# Design review: a minibinder against a Desulfomicrobium receiver domain protein

The target was a response regulator receiver domain-containing protein from Desulfomicrobium.

Target sequence: MAKILIADDSLFQRLVLSKIVKAQQYDFIEAKNGLEALDILRSHKPDLALLDLNMPELSGLEVLEAASQEGLETDIVVITADIQETTRERCFALGARKILSKPPKEQEVLDALNQLISKN

Starting binder sequence: SSSSSRIRRAMRRILYLLIERVYERMEEEQEAAERGENPEERKAAVRRYYRRGQMLGRAYERLEKEEEEELLSQ

The predicted pose of the binder on its target:
């Protein structure tokens, strides 16, 4: 059973994403800030991460950068309200696999899950 | 202090039910937009429900933090 990291400091956003993830019969683990997210990436090695950029302690960009520098294997999908092209380019340069806008459409999240999680 | 704790728990339950309803309304608007039913108006509604959900979520978490602080003071 795949395990998805949901990293966002908003209860509502985590609820939105968790309902989508559970409907796909995946398990999930939540992080409320960037330090928690990075710790989970290191210790639990989830199959995919849904990562907000605007988090306390460490920003999502800082989490992405640390994951890239450490060679962490989890694929990361960024979900952000920030629509600036420079931010998008930075995320892709740091290894983000996809970037979705907030509020995310359910189908966009499902498409990312289906594309990036290998069926075993 | 115990009545204060009971009140905060009751408020958190009410907030969570409201959060669930906001999510349901947002989902309905998103589905209607995807079917082409007044898509620009429906997308605007999705954004309003999303903002409302965020606000309710912050209120819930504030009460949760207050409960934690009260327990630590005991």

All structures and binding outcomes described here came from computation, not from measurement.

## Round 1: Y50F + G57A

Predicted binding under Y50F + G57A was severely impaired, and the starting design remained the current lead. Tyr50, on the binder's second helix, had lain against target Phe12, Gln13, Lys102 and Pro103 and hydrogen-bonded to Gln13. Phenylalanine, lacking the hydroxyl, touched only target Ser10 and Phe12. Further along the helix, Ala57 pressed a new methyl group against target Leu11 and Phe12, and the binder shifted, its Tyr23 taking over the bond to Gln13. Either the lost hydroxyl or the added bulk could have displaced it.

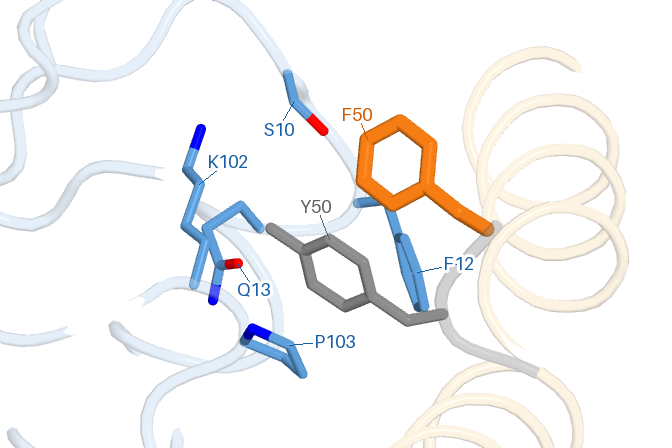
Y50F, with the old side chain in gray, the new one in orange, and target Ser10, Phe12, Gln13, Lys102 and Pro103 in blue. Only one of the repeated predictions is pictured each time, with dashes for its possible hydrogen bonds; the text counts only contacts that most of the models share.

## Round 2: Q54E

Scoring Q54E suggested essentially unchanged binding, and the substitution was not kept. Gln54, on the binder's second helix, had hydrogen-bonded to target Ser10, whereas glutamate only grazed Ser10 and Phe12. That bond apparently contributed little.

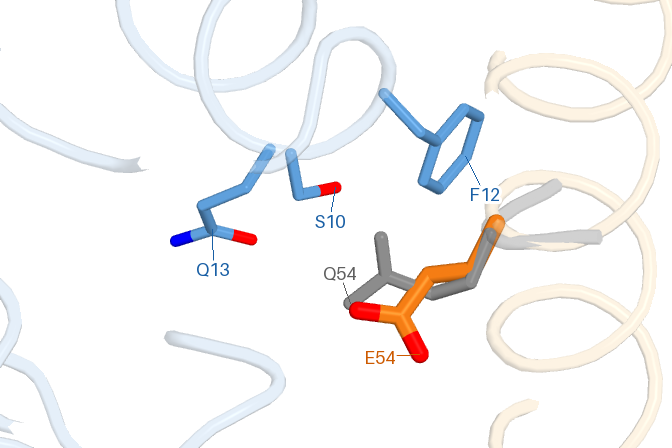
Q54E beside target Ser10, Phe12 and Gln13.

## Round 3: E34R + R47H

Following E34R + R47H, predicted binding was enhanced, and this design became the current lead. Binder Arg47 had made no lasting contact, but histidine settled against target Pro103, a natural partner for a flat ring. Position 34 merely traded a glancing contact with target Lys105 for one with Glu106. Elsewhere, binder Met26 reached target Val16, binder Val46 met Pro103, and binder Gln30 hydrogen-bonded to the backbone of target Pro104. The contacts pointed toward His47, although the two substitutions were not separated.

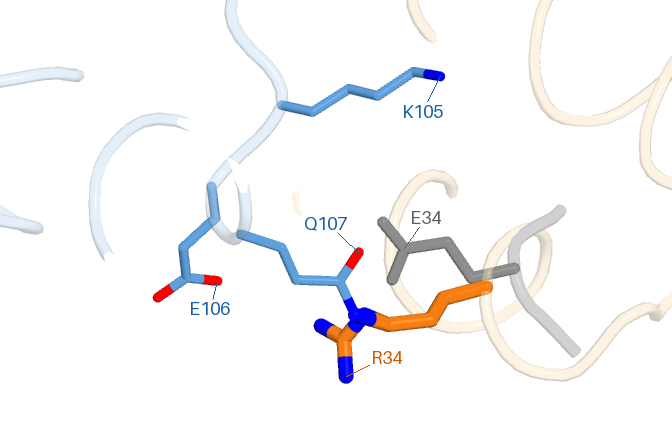
E34R beside target Lys105, Glu106 and Gln107.

## Round 4: Y50V

Modelled binding under Y50V was greatly impaired. Valine barely reached target Phe12 and gave up the tyrosine's contacts with Gln13, Lys102 and Pro103, including the hydrogen bond. A short, branched side chain was presumably unable to span the gap between the target's helix and its Pro103 loop.

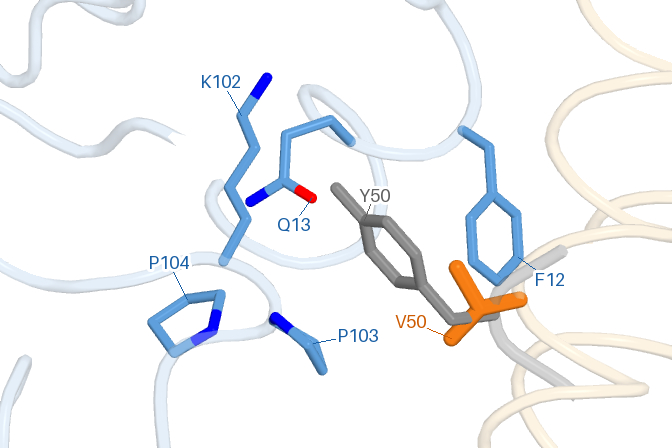
Y50V with target Phe12, Gln13, Lys102, Pro103 and Pro104.

## Round 5: E20R + Y50W

Scoring E20R + Y50W suggested much poorer binding. Glu20, on the binder's first helix, had formed a salt bridge with target Lys19, which the positively charged arginine could not replace. Binder Trp50 kept much of the tyrosine's packing and a hydrogen bond to target Gln13, but no longer rested against that residue. The binder's Met26 also left target Val16, and its Gln30 lost the backbone bond. Charge reversal and an oversized ring may both have contributed.

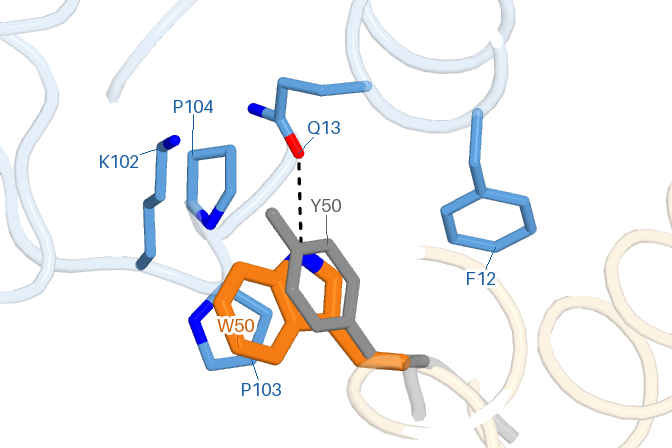
Y50W with target Phe12, Gln13, Lys102, Pro103 and Pro104.

## Round 6: Y23F + H47Q

Following Y23F + H47Q, computed binding was reduced. Tyr23, on the binder's first helix, had covered Phe12, Leu15, Val16 and Lys19 of the target helix, and phenylalanine kept all but Leu15. Binder Gln47 only brushed target Lys102 and Pro103, and the contacts that binder Met26, Gln30 and Val46 had gained in round 3 disappeared. The cost could have come from losing the hydroxyl, the histidine ring or both.

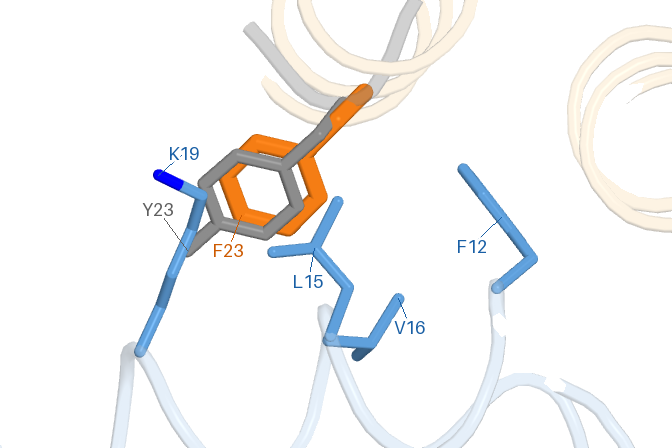
Y23F against target Phe12, Leu15, Val16 and Lys19.

## Round 7: E20W + M26V

Binding under E20W + M26V was predicted to be strongly impaired. Binder Trp20 lay along target Lys19 but offered it no opposite charge. On the same binder helix, Met26 had reached target Phe12 and Val16, while the shorter valine scarcely met Phe12. The design thus gave up a salt bridge and hydrophobic packing together, and their shares in the decline were unknown.

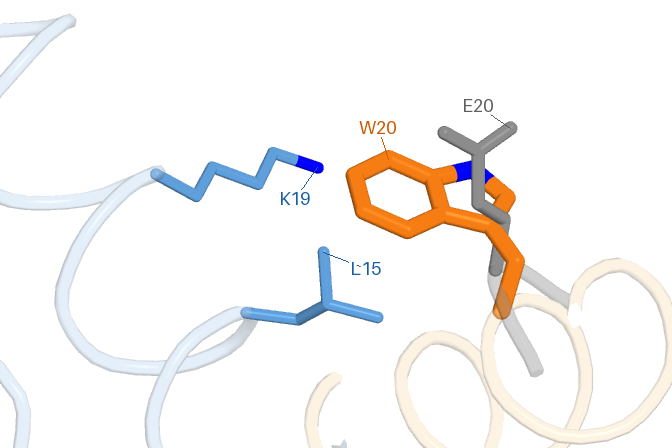
E20W beside target Leu15 and Lys19.

## Round 8: Y23F + E61L

Scoring Y23F + E61L suggested poorer binding. Leu61, on the binder's second helix, stayed against target Leu11 but could not make the glutamate's salt bridge to target Arg14. Binder Phe23 retained all the tyrosine's partners, yet the round 3 contacts of binder Met26, Gln30 and Val46 vanished again. Since Y23F was shared with round 6, the missing hydroxyl may have subtly altered how the binder sat.

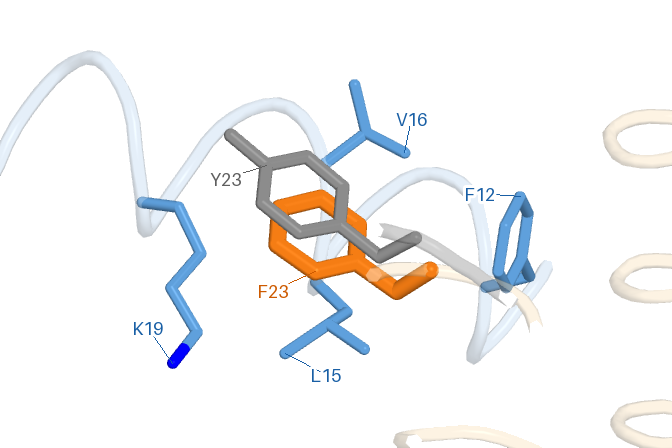
Y23F with target Phe12, Leu15, Val16 and Lys19.

## Round 9: Y23W + E64W

Following Y23W + E64W, predicted binding was sharply reduced. Binder Trp23 held target Phe12, Val16 and Lys19 but lost Leu15. Binder Glu64 had been paired with target Lys32, and tryptophan there found no stable partner. Although binder Tyr16 picked up target Leu11, the round 3 contacts of binder Met26, Gln30 and Val46 were lost. A poorly fitting indole and the broken salt bridge were both plausible causes.

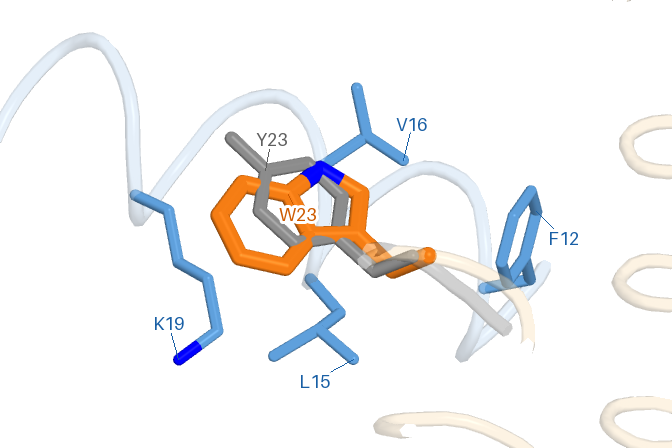
Y23W against target Phe12, Leu15, Val16 and Lys19.

## Round 10: E20R + E64A

Computed binding under E20R + E64A was impaired. The substitutions removed the binder's salt bridges to target Lys19 and Lys32, and neither new side chain engaged the target steadily. Other contacts rearranged: gains included binder Tyr50 meeting target Pro104 and binder Gln54 bonding to the backbone of target Gln13, while the binder's Met26 left Val16 and its Gln30 let go of Pro104. At least one of the two acidic residues seemed useful.

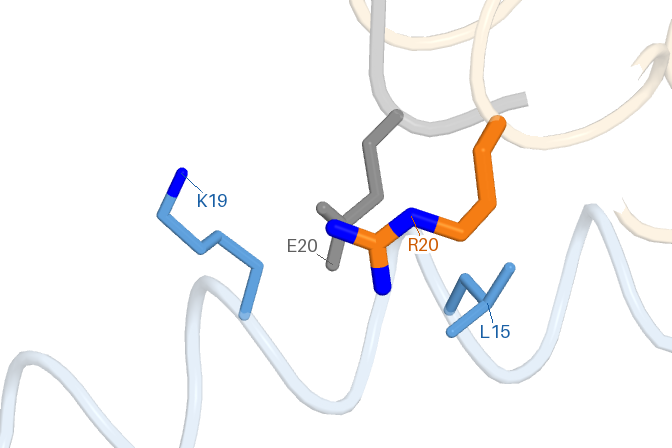
E20R beside target Leu15 and Lys19.

## Round 11: E27M

Scoring E27M suggested better binding, and it joined E34R + R47H in the current lead. Glu27, on the binder's first helix, had sat close to target Glu106, putting two negative charges together. Methionine packed against that glutamate instead. One turn away, binder Gln30 gained contact with target Lys105 and a hydrogen bond to the Glu106 backbone. Replacing repulsion with a neutral, flexible side chain probably let the helix settle against this part of the target.

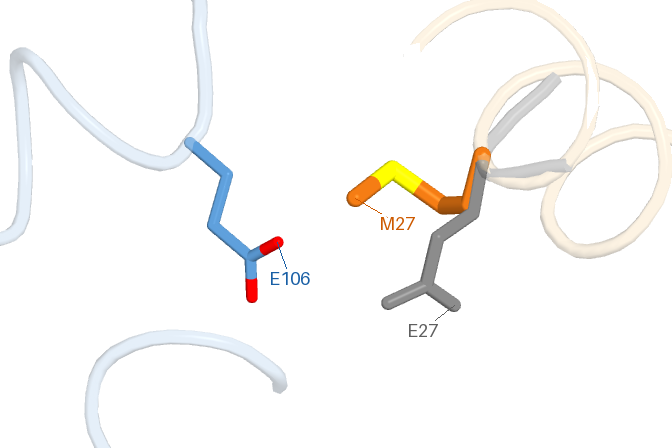
E27M beside target Glu106.

## Round 12: Y23F

Following Y23F alone, predicted binding was greatly reduced, and the binder could no longer be placed reliably on the target. The only change was removal of the hydroxyl from binder Tyr23, which supported the suspicion from rounds 6 and 8. The contacts did not explain its importance, since in the current lead this tyrosine lay on target Phe12, Leu15, Val16 and Lys19 without hydrogen-bonding to the target.

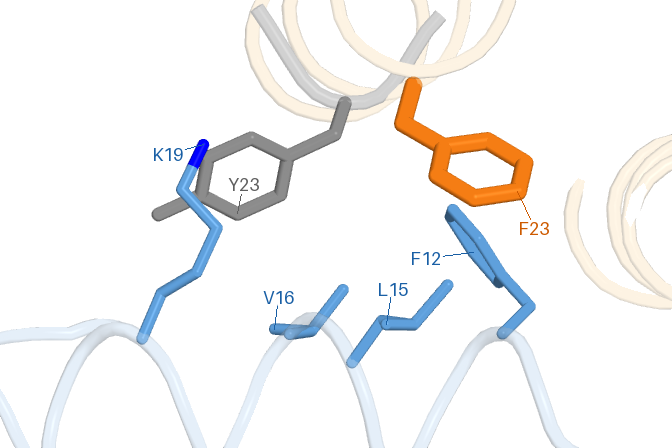
Y23F shown with target Phe12, Leu15, Val16 and Lys19.

## Round 13: Q30H

Modelled binding under Q30H was heavily impaired. Binder Gln30 had bonded to the backbone at target Pro104 and Glu106 while resting on Lys105, and histidine maintained none of this. The first helix also lost its Tyr16 contact with target Leu15, its Glu20 bridge to Lys19 and its Met26 contact with Val16, although binder Gln54 regained its bond to target Ser10. The rigid ring likely could not reproduce the reach and hydrogen-bonding geometry of the glutamine amide.

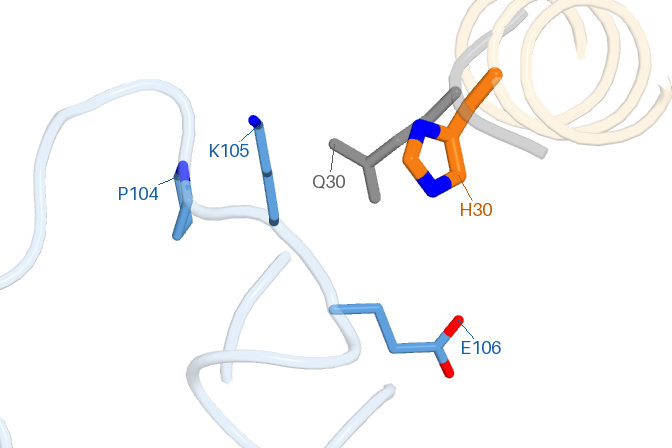
Q30H beside target Pro104, Lys105 and Glu106.

## Round 14: Q54A + Y60G

Scoring Q54A + Y60G suggested far poorer binding. In the current lead, binder Gln54 rested on target Phe12 and binder Tyr60 on target Leu11. The small replacements hardly reached those partners, and binder Tyr16 slipped off target Leu15. Uncovering hydrophobic surface was a likely cost, and glycine may also have loosened the second helix, but neither substitution was tested alone.

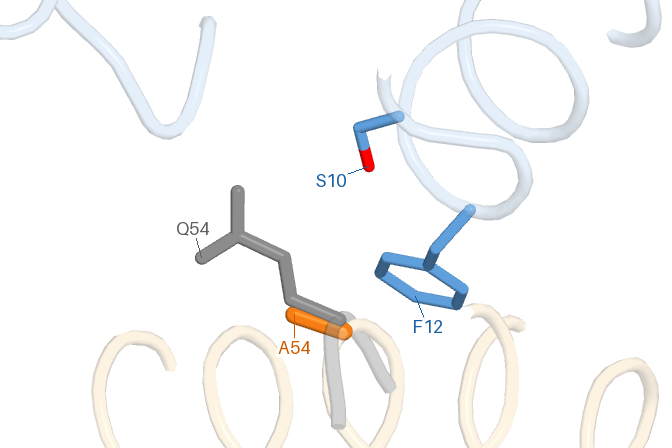
Q54A beside target Ser10 and Phe12.

## Round 15: G53R + Q54M

Following G53R + Q54M, computed binding was drastically reduced, and no dependable bound arrangement emerged. Both binder positions had faced target Phe12, with Gly53 just skimming it and Gln54 lying against it. There may have been no room for arginine in place of glycine, though there were no new contacts to confirm this or to exclude a role for methionine.

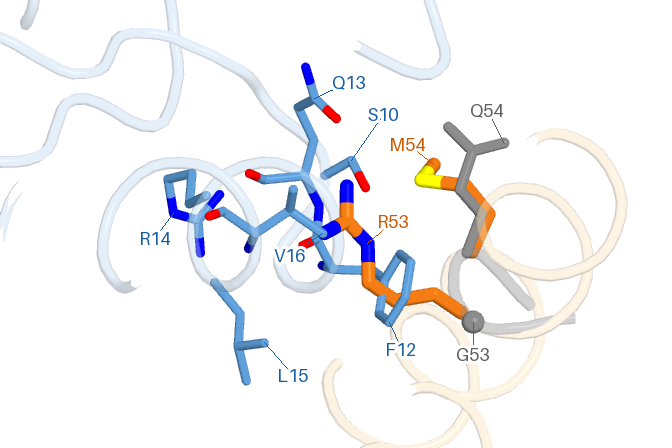
G53R + Q54M laid onto the earlier design's pose, with target Ser10, Phe12, Gln13, Arg14, Leu15 and Val16.

## Round 16: I19M + E61Q

Predicted binding under I19M + E61Q was improved, and both substitutions entered the current lead. On the binder's first helix, Met19 kept the isoleucine's contact with target Phe12 and extended to Leu11. Binder Gln61 stayed against Leu11 and exchanged the salt bridge to target Arg14 for hydrogen bonds to the backbone of target Asp9 and Leu11. Unlike a carboxylate, its amide can donate hydrogen bonds as well as accept them. Together, these gains apparently outweighed the lost bridge and the departure of binder Gln54 from Phe12.

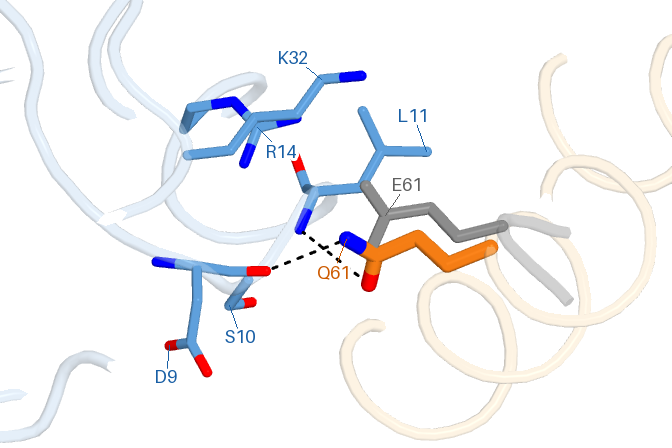
E61Q with target Asp9, Ser10, Leu11, Arg14 and Lys32.

## Round 17: G53A + G57A

Scoring G53A + G57A suggested poorer binding. Both new methyl groups on the second helix found partners, Ala53 meeting target Phe12 and Ala57 meeting Leu11 and Phe12. However, binder Val22 lost target Phe12, binder Met26 lost Val16, and binder Tyr50 lost Pro104. The alanines may have acted as spacers where glycine had allowed a close approach, a reading consistent with rounds 1 and 15.

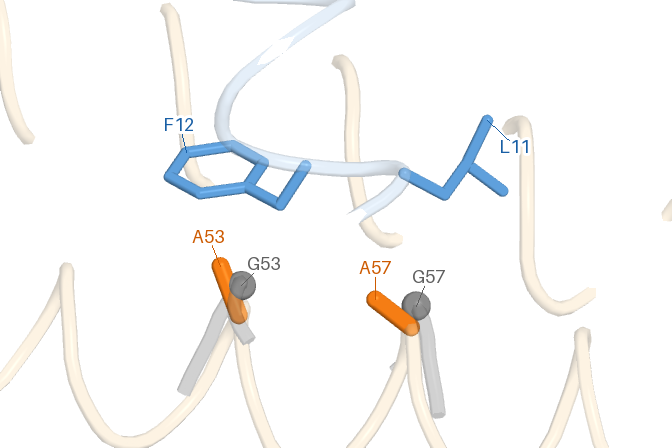
G53A + G57A beside target Leu11 and Phe12.

## Round 18: H47Y

Following H47Y, predicted binding was essentially unaltered, and histidine was retained. Tyrosine at binder position 47 lay against target Pro103 just as histidine had. Either ring seemed sufficient to cover the proline, and the larger one found no further partner.

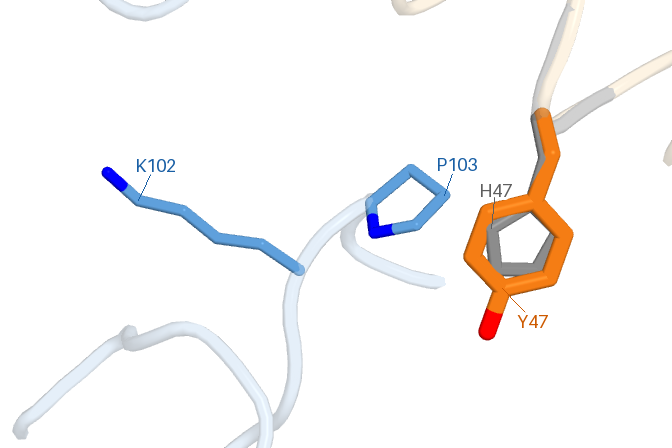
H47Y beside target Lys102 and Pro103.

## Round 19: R34V

Modelled binding under R34V was roughly preserved, and arginine stayed in the current lead. Neither side chain at binder position 34 made a persistent contact with the target. This indifference suggested that the gain in round 3 owed more to R47H than to E34R.

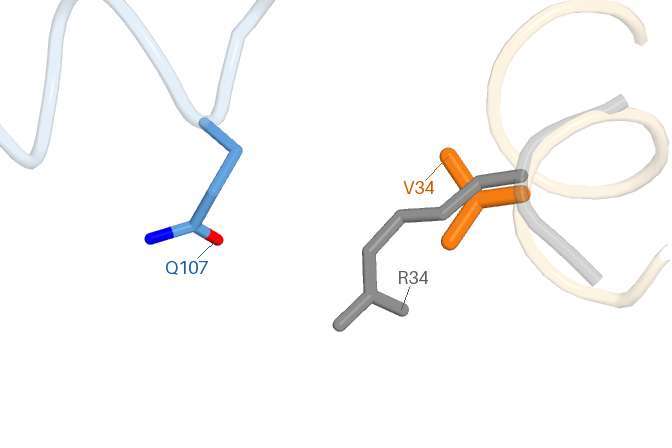
R34V near target Gln107.

## The final design and what the predictions favored

The best design was the lead from round 16, carrying I19M + E27M + E34R + R47H + E61Q. Its predicted binding was far better than that of the starting design, and its interface was modelled with confidence.

Final binder sequence: SSSSSRIRRAMRRILYLLMERVYERMMEEQEAARRGENPEERKAAVHRYYRRGQMLGRAYQRLEKEEEEELLSQ

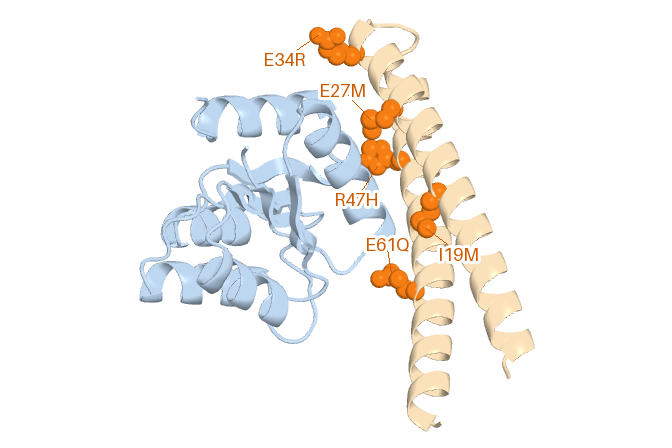
The whole final complex, with the target in pale blue, the binder in pale orange, and side chains that differ from the start as orange spheres.

The predictions favored a hydrophobic cover over target Leu11, Phe12, Leu15 and Val16, supplied by binder Tyr16, Met19, Val22, Tyr23, Met26 and Tyr60, with binder Tyr50 linking target Phe12 and Gln13 to the Pro103 loop. Tyrosine was preferred at both 23 and 50, where every variant carrying a replacement fared worse. Glycine appeared to suit binder positions 53 and 57, close to target Phe12 and Leu11.

Around that core, they favored glutamines able to bond to the target backbone, clearly at binder position 30 and, alongside Met19, at 61. They also favored a ring at 47 against target Pro103, a neutral side chain such as methionine at 27 beside target Glu106, and probably an acid at 20 opposite target Lys19. Binder position 34 accepted valine, and 54 accepted glutamate.

The predictions argued against removing the binder's Tyr23 hydroxyl, shortening Tyr50, putting histidine at 30 or placing a negative charge beside target Glu106. On the weaker evidence of paired substitutions, they also disfavored shrinking binder Met26 or Tyr60, removing the acids at 20 and 64, and adding bulk at 53 and 57.